Q: The target is an OmpR/PhoB-type domain-containing protein from Sphingomonas: MASSAFFGERPGARWRPVIDCRTAIARRGALTLMDDPIEILRHGVPMGLSPTETALIALLVRRGRATQGEIAALFADVGSSAAHLSVNIFRIRRKFAAAGAPDPVEVLRGWGLRLRVEPDARGSTSLWIGGSGDIAAGMTR

The starting nanobody, numbered sequentially along its chain, is: QVQLVESGGGLVQAEGSLRLSCLVSGDVFGIALMGWYRQAPGKQREFVARINSYGDTEYADSVRGRFTISKDNSKKTLYLQMGSLQPEDTAVYYCRLLAARIYWGQGTQVTVSS

The two are predicted to dock like this:
Amino acid sequence: MASSAFFGERPGARWRPVIDCRTAIARRGALTLMDDPIEILRHGVPMGLSPTETALIALLVRRGRATQGEIAALFADVGSSAAHLSVNIFRIRRKFAAAGAPDPVEVLRGWGLRLRVEPDARGSTSLWIGGSGDIAAGMTR
Amino acid sequence: QVQLVESGGGLVQAEGSLRLSCLVSGDVFGIALMGWYRQAPGKQREFVARINSYGDTEYADSVRGRFTISKDNSKKTLYLQMGSLQPEDTAVYYCRLLAARIYWGQGTQVTVSS
């Protein structure tokens, strides 16, 4: 029996998948940054990242790269410390590897981080940034 | 601690102009995706405009050409210049910021009289 996000009355047919009505904030290649709650999906599937891991990947999806100072500001905002950067990168890499995904983080020694962009199903690596009411699938930028 | 404080709302005649401001506290301004949203009575909150940390902008079709989003990094302030205002632009306008998490301002009322 598949798990469900919502059950109402069951007619004679099995439940149908709930269409995700959340708004995407941004997409870059295979990764989608979802709004409310903030979440990283890969090919539409949740990556199960912690809040700090999510914040870091979300920044990289939106900006492509981030300096050490920008990463420090981000970590402070999520209630963590940039001293934990290496552990967070390790955990991100483990979760991506477990999903069969390529390593999403390139360390630019002395500078910061860059996103390694895995192409989407159409081979695109373009950035797209959406609005709150925008549920446009397949838009690329 | 990040806080967003909107100002500049008020009552204006149709075809008039207003400039909304959103002062951002905290060190996240330089990495943030920022925007304006609005909610009219009885309607869902809707996107108005957004600006990323590189200055790229996007607008809802209903405001394109009439509204301009901008920011001043030194003042940590986001702006919405609203021109050619119409009664249907009447709403509470909210500043929104995404850094590690999403922040919303308390909103500022804009009322456009005919």
């Amino acid at each position: 029996m598949a798990s469900s996000a919502f059950f109402g009355e069951r007619p004679g047919a099995r439940w149908r998948p709930v269409i995700d009505c959340r708004t995407a904030i941004a997409r870059r290649g295979a990764l989608t940054l979802m709004d409310d709650p903030i979440e990283i999906l890969r090919h539409g599937v949740p990556m199960g990242l912690s809040p700090t891991e999510t914040a870091l990947i979300a920044l990289l999806v939106r900006r492509g790269r981030a300096t050490q100072g920008e990463i420090a500001a981000l970590f402070a905002d999520v209630g963590s410390s940039a001293a934990h950067l290496s552990v967070n990168i390790f955990r991100i890499r483990r979760k991506f590897a477990a999903a069969g995904a390529p390593d999403p983080v390139e360390v630019l020694r002395g500078w910061g981080l860059r996103l390694r962009v895995e192409p989407d199903a159409r081979g695109s690596t373009s950035l797209w940034i959406g609005g709150s009411g925008d549920i446009a699938a397949g838009m690329t930028r | 601690q990040v806080q967003l404080v909107e100002s500049g709302g008020g009552l204006v005649q149709a075809e008039g102009s207003l400039r909304l401001s959103c002062l951002v506290s905290g060190d996240v301004f330089g990495i943030a995706l920022m925007g304006w949203y609005r909610q009219a009575p009885g309607k869902q909150r809707e996107f108005v405009a957004r600006i990323n940390s590189y200055g790229d902008t996007e607008y809802a079709d209903s405001v394109r050409g009439r509204f301009t989003i901008s920011k001043d990094n030194s003042k940590k302030t986001l702006y919405l210049q609203m021109g050619s205002l119409q009664p249907e632009d009447t709403a509470v306008y909210y500043c929104r910021l995404l850094a590690a998490r999403i922040y919303w301002g308390q909103g500022t009322q804009v009322t456009v009289s005919s």

All structures and outcomes here come from computed predictions, not measurements.

In the binder's CDR3, A100 rests against target L74, D77 and V78, with a backbone hydrogen bond to D77, while I102 touches target I38. Does A100G+I102S damage the interface?

A: No, it likely benefits binding, and this candidate becomes the template. G100 keeps only the hydrogen bond, S102 has no stable partner, and the binder shifts, bringing its R101 against target V78. Smaller side chains may let the loop settle better, though neither mutation can be credited alone.

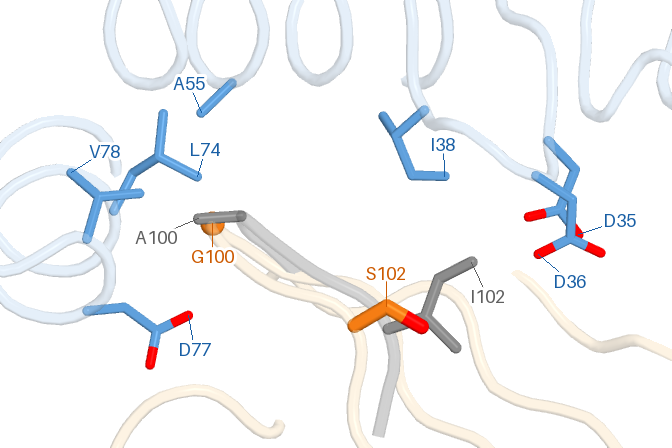
A100G+I102S near target I38, L74, D77 and V78, with old side chains gray, new ones orange and target residues blue. Only one of the repeated predictions is pictured each time, with dashes for its possible hydrogen bonds; a bond that most other predictions lack is treated as absent in the text.

Q: Binder L33, in CDR1, leans on target R62. Should I prioritize L33Y?

A: No, predicted binding falls. Tyrosine keeps target R62 and adds I25, so lost contacts don't explain it; the ring may be too bulky here.

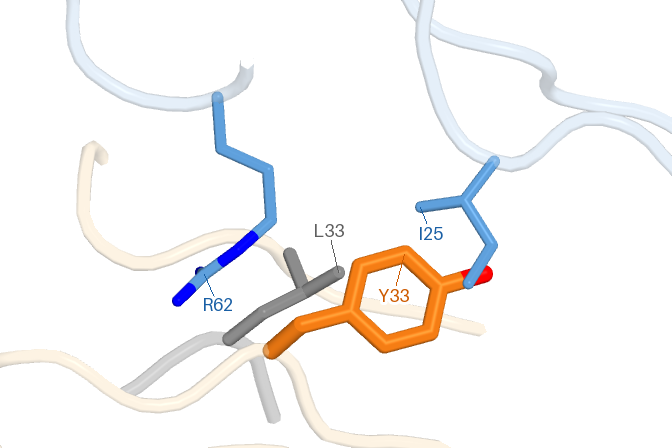
L33Y beside target I25 and R62.

Q: CDR1's I31 touches target E70, A73 and L74, and its backbone bonds to R62. CDR3's L98 meets target I38. What's the verdict on I31K+L98V?

A: Unfavourable, with far weaker predicted binding. No reliable binding arrangement emerges. Burying a charge or shortening the leucine could be responsible.

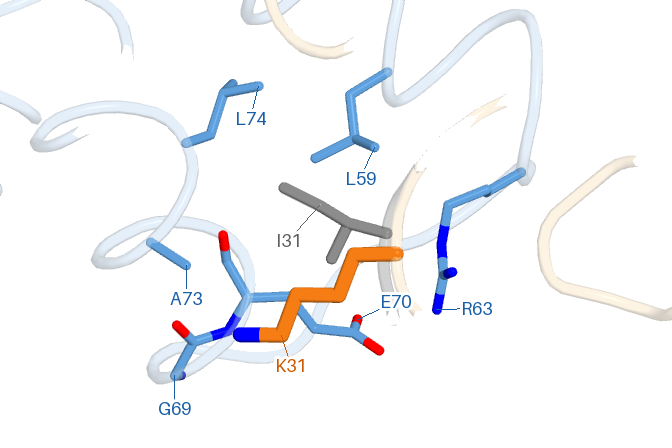
I31K laid onto the template's pose, near target L59, E70, A73 and L74.

Q: CDR1's G30 bonds through its backbone to target R63, and CDR3's Y103 contacts and hydrogen-bonds to target D77. Does G30T+Y103V hurt the interface?

A: No, binding likely holds, and the template stays. T30 only grazes target R63, and V103 disengages. New contacts, binder V28 with target A73 and binder E58 with target G131, may offset the losses.

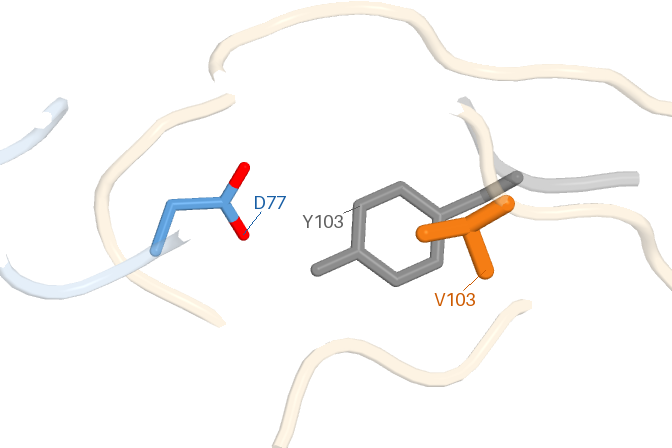
Y103V beside target D77.

Q: Should I prioritize I31Y, changing only the isoleucine that sits against target E70, A73 and L74?

A: No, expected binding falls sharply. Tyrosine retains those contacts and the backbone bond, and also reaches target L59 and R63. Its large ring may crowd this helical surface, so more contact need not mean better fit.

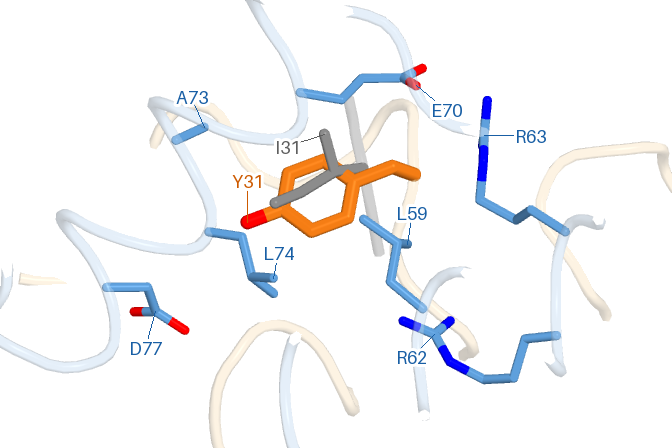
I31Y among target L59, R62, R63, E70 and L74.

Q: Binder L98 touches target I38, and G100's backbone bonds to target D77. What's the verdict on L98K+G100E?

A: Unfavourable: modelled binding is much weaker, with no dependable placement. Lysine brings charge to a hydrophobic contact, and glutamate may repel target D77; either could contribute.

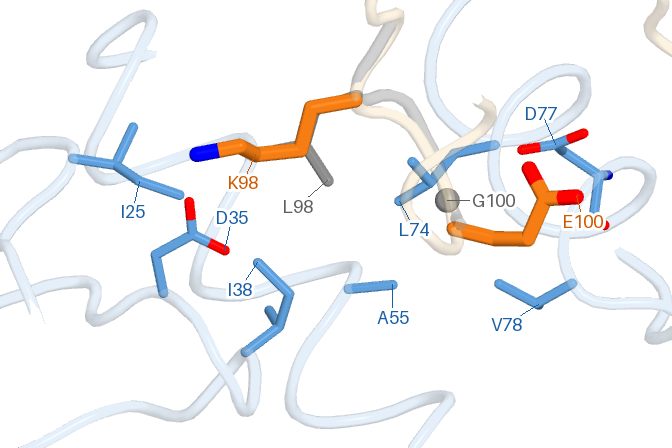
L98K+G100E laid onto the template's pose, near target I25, I38 and D77.

Q: Would the conservative I31V damage the isoleucine's fit against target E70, A73 and L74?

A: Yes, binding likely suffers. Valine keeps target E70 and the bond to R62 but loses A73 and L74, probably because it is a carbon shorter. An added hydrogen bond from binder Y54 to target R63 doesn't make up for it.

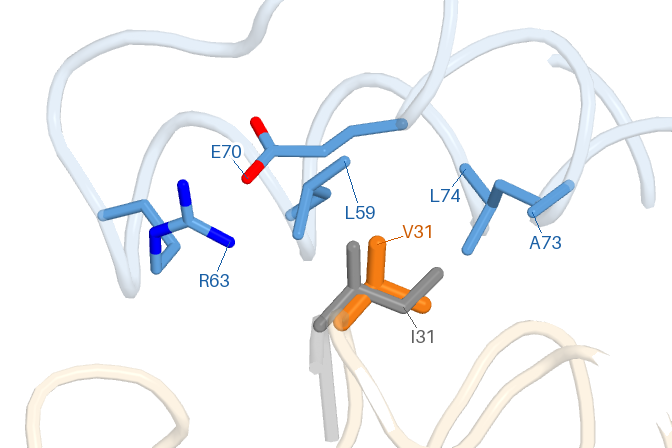
I31V near target E70, A73 and L74.

Q: Binder N52, in CDR2, has no consistent target contact. Should I prioritize N52S?

A: Yes, predicted binding rises, making this the template. Serine has no consistent partner either. Binder I31 trades target A73 for L59 and R63, and framework F47 leaves target S132. The benefit may be indirect, as the contacts give no clear explanation.

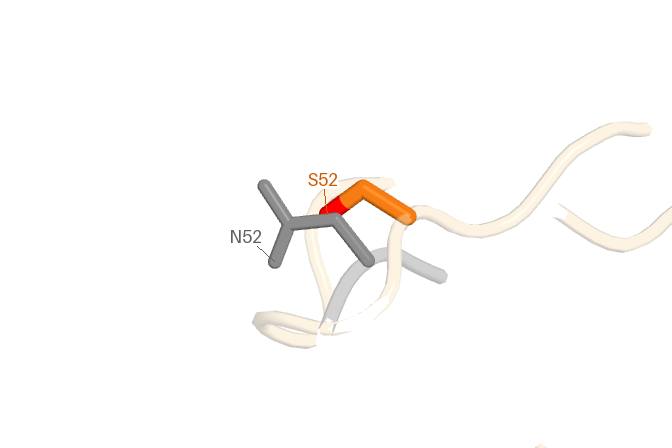
N52S, with no target residue close enough to draw.

Q: CDR2's R50 lies against target I129 and hydrogen-bonds to the G130 backbone, while binder Y103 engages target D77. What's the verdict on R50P+Y103P?

A: Unfavourable, with a large predicted loss and no convincing complex. Proline can make neither side-chain hydrogen bond and may distort the backbone. An earlier candidate tolerates losing Y103, which casts suspicion on R50P without isolating it.

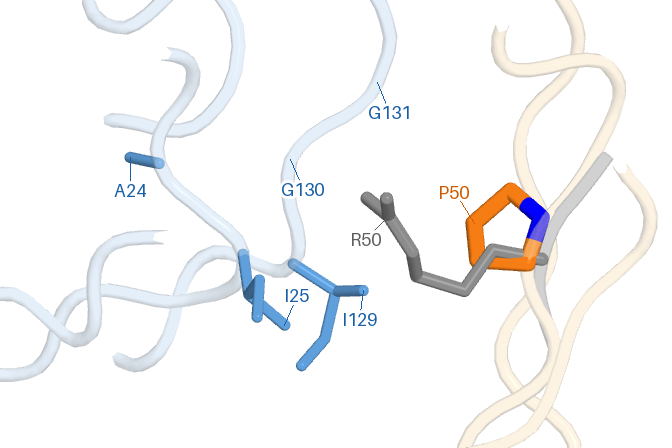
R50P laid onto the template's pose, near target I25, I129 and G130.

Q: CDR1's V28 touches target D77, and binder L98 now meets target I25. Does V28L+L98K damage the interface?

A: Yes, binding likely suffers badly, and the binder's position becomes uncertain. Both candidates containing L98K fare this way, suggesting that charge suits this hydrophobic spot poorly, although each carries a second mutation.

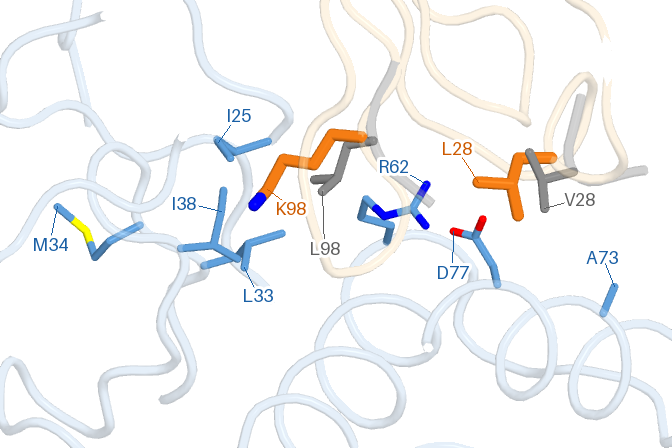
V28L+L98K laid onto the template's pose, near target I25, I38 and D77.

Q: Binder I31 now nestles among target L59, R63, E70 and L74, with binder L33 on target R62. Should I prioritize I31M+L33V?

A: No, computed binding drops steeply. M31 swaps target R63 for A73, while V33 keeps target R62 and adds I25. Those contacts hardly explain the drop; isoleucine's branched shape may matter, but L33V could share the blame.

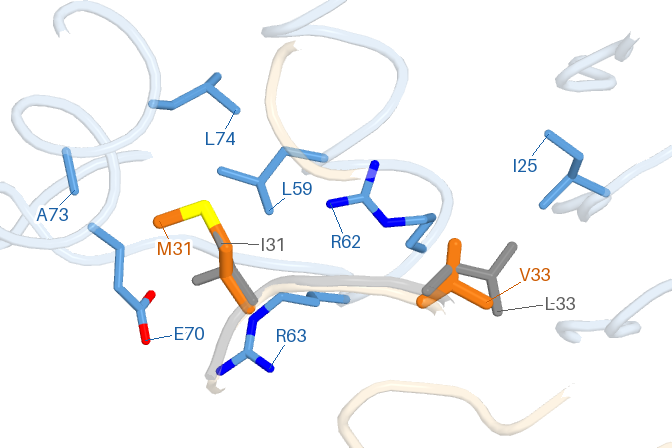
I31M+L33V near target I25, L59, R62, E70 and L74.

Q: What's the verdict on I31V in this template, where isoleucine also reaches target L59 and R63?

A: Unfavourable again, with weaker predicted binding. Valine retains only target E70 and the backbone bond to R62, supporting the idea that it underfills the site.

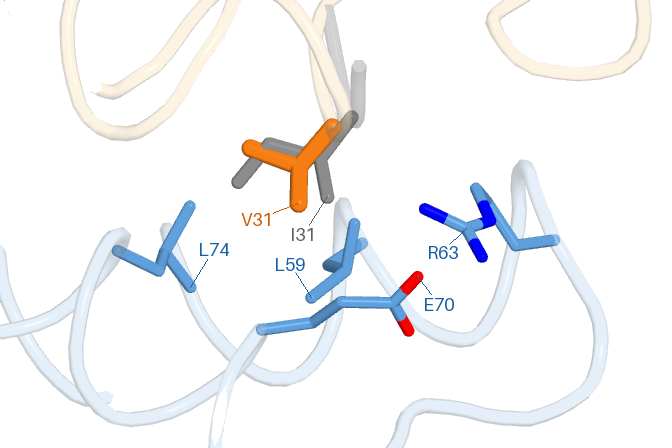
I31V near target L59, R63, E70 and L74.

Q: The binder's G30 backbone and CDR2's S53 both hydrogen-bond to target R63. Does G30S+S53V harm the interface?

A: Yes, binding likely weakens. S30 preserves its bond, but V53 merely touches the arginine. The binder shifts, with I31 losing target L59 and R63 while gaining A73, and L98 losing target I25. Removing S53's hydroxyl is a plausible cause.

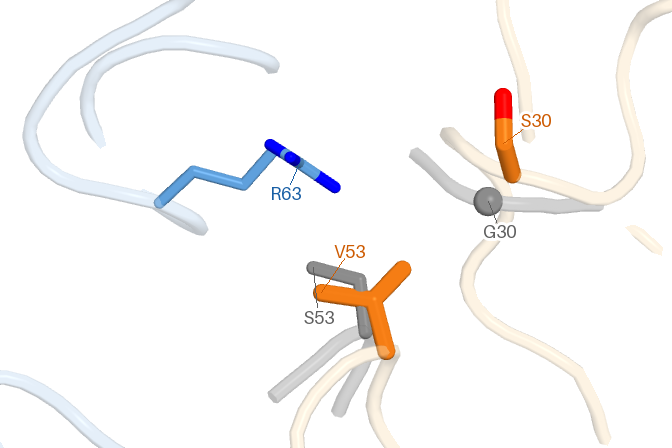
G30S+S53V beside target R63.

Q: Should I prioritize G30P, replacing just the glycine bonded to target R63?

A: There's no particular reason to; predicted binding is about the same, so the template stands. Proline only brushes target R63, suggesting that this backbone bond is dispensable.

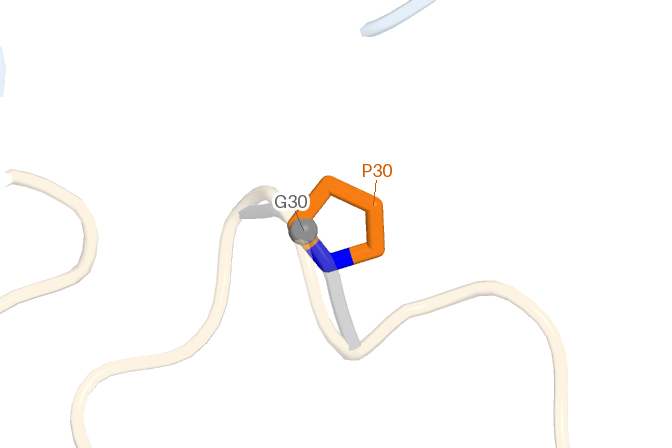
G30P, with no target residue near enough to show.

Q: CDR2's D56 has no stable partner, and CDR3's A99 just skims target R62, L74 and D77. What's the verdict on D56L+A99F?

A: Favourable: predicted binding improves, and this becomes the template. L56 lies against target loop residues L127 and I129, and F99 covers helical A73, L74 and D77 on the target. Added hydrophobic burial probably outweighs binder V28 losing target D77 and binder I31 losing target L59 and L74. Each mutation's share is unknown.

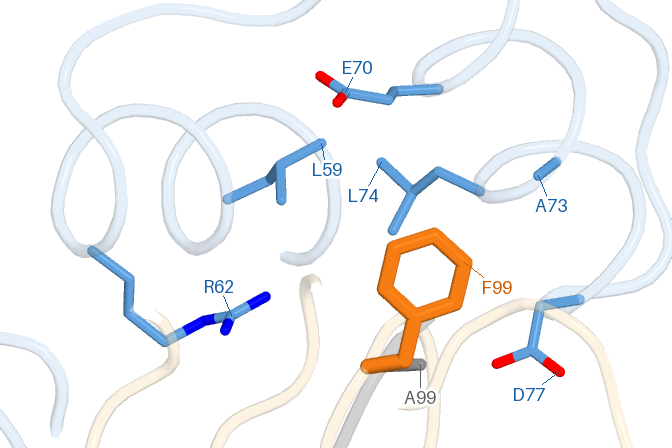
A99F near target A73, L74 and D77.

Q: CDR3's R101 makes a backbone hydrogen bond to target D77. Does R101K damage the interface?

A: No, binding likely holds, and the template keeps arginine. Lysine preserves both the bond and the positive charge, which may be why little changes.

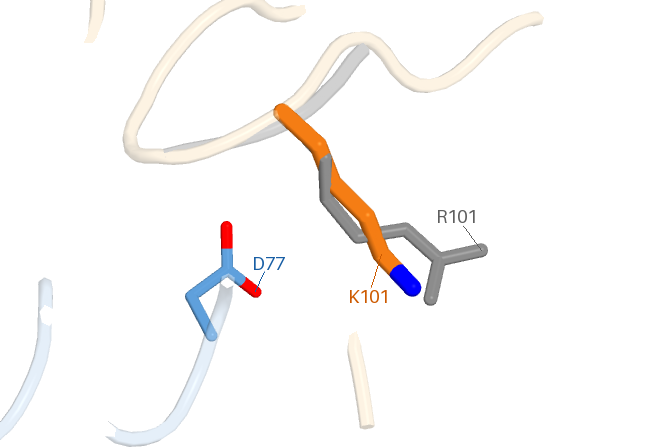
R101K beside target D77.

Q: CDR2's Y54 rests on target R63 and bonds to its backbone, while binder G100 bonds to target D77. Should I prioritize Y54D+G100A?

A: Not especially; expected binding is essentially unchanged, so neither mutation is kept. D54 scarcely reaches target R63, while A100 keeps its bond and adds packing against target L74 and D77. The effects may cancel, or both may be small.

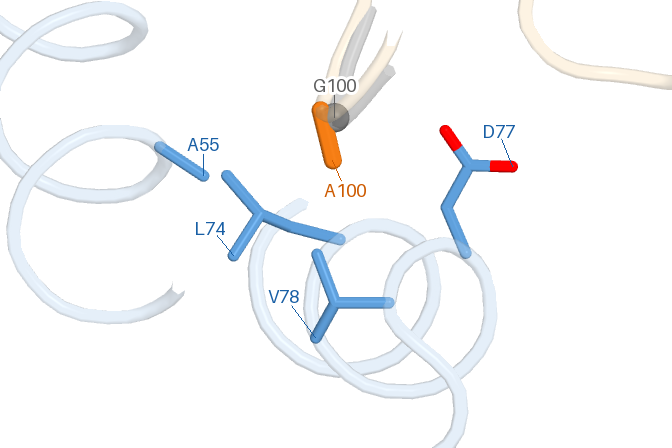
G100A near target L74, D77 and V78.

Q: CDR2's E58 sits against target I129 and G130. What's the verdict on E58H?

A: Neutral, with similar predicted binding, so glutamate stays. Histidine keeps both contacts and hydrogen-bonds to target D134, while binder F47 loses target S132, perhaps an even trade.

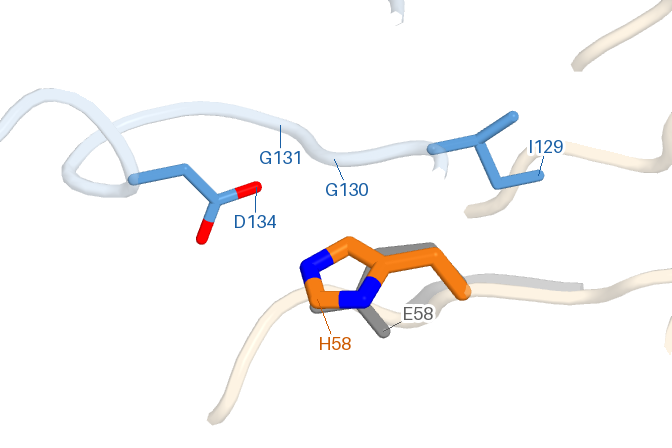
E58H near target I129, G130 and D134.

Q: Which design comes out best overall?

A: The one carrying A100G+I102S+N52S+D56L+A99F, which has a confidently modelled interface and is predicted to bind far better than the start: QVQLVESGGGLVQAEGSLRLSCLVSGDVFGIALMGWYRQAPGKQREFVARISSYGLTEYADSVRGRFTISKDNSKKTLYLQMGSLQPEDTAVYYCRLLFGRSYWGQGTQVTVSS

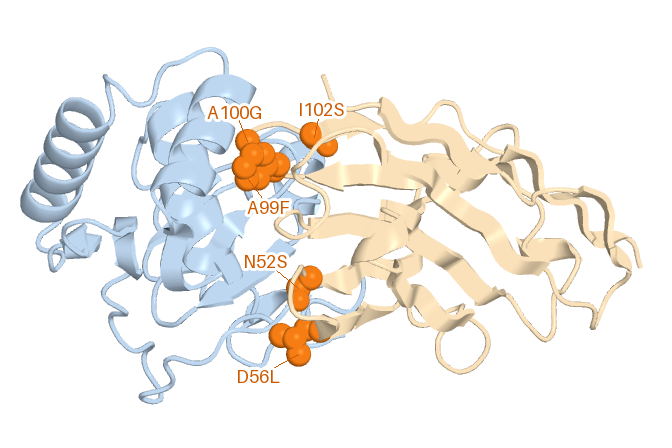
The final complex, with the target pale blue, the binder pale orange and side chains that differ from the start as orange spheres.

Q: What does this target want from a binder?

A: The predictions favor closely fitting hydrophobic side chains supported by polar anchors. In CDR1, that means isoleucine at 31, against target R63 and E70, and leucine at 33, against target I25 and R62. They also favor the pairing of binder L56, on target L127 and I129, with binder F99, on target A73, L74 and D77. Serine is preferred at binder position 52, as is the small pair G100 and S102, though glycine itself may not be essential.

The modelled anchors link binder R50 to the target G130 backbone, binder S53 to target R63, and the CDR3 backbone to target D77. Binder R96 forms a salt bridge with target D35, though no mutation tests it. Binder positions 30, 54, 58, 101 and 103 appear to tolerate some substitutions.

The predictions argue against valine or tyrosine at binder position 31 and tyrosine at 33. Less certainly, since the evidence comes from paired mutations, they also discourage lysine or methionine at 31, lysine at 98, proline at 50 and losing the hydroxyl at 53.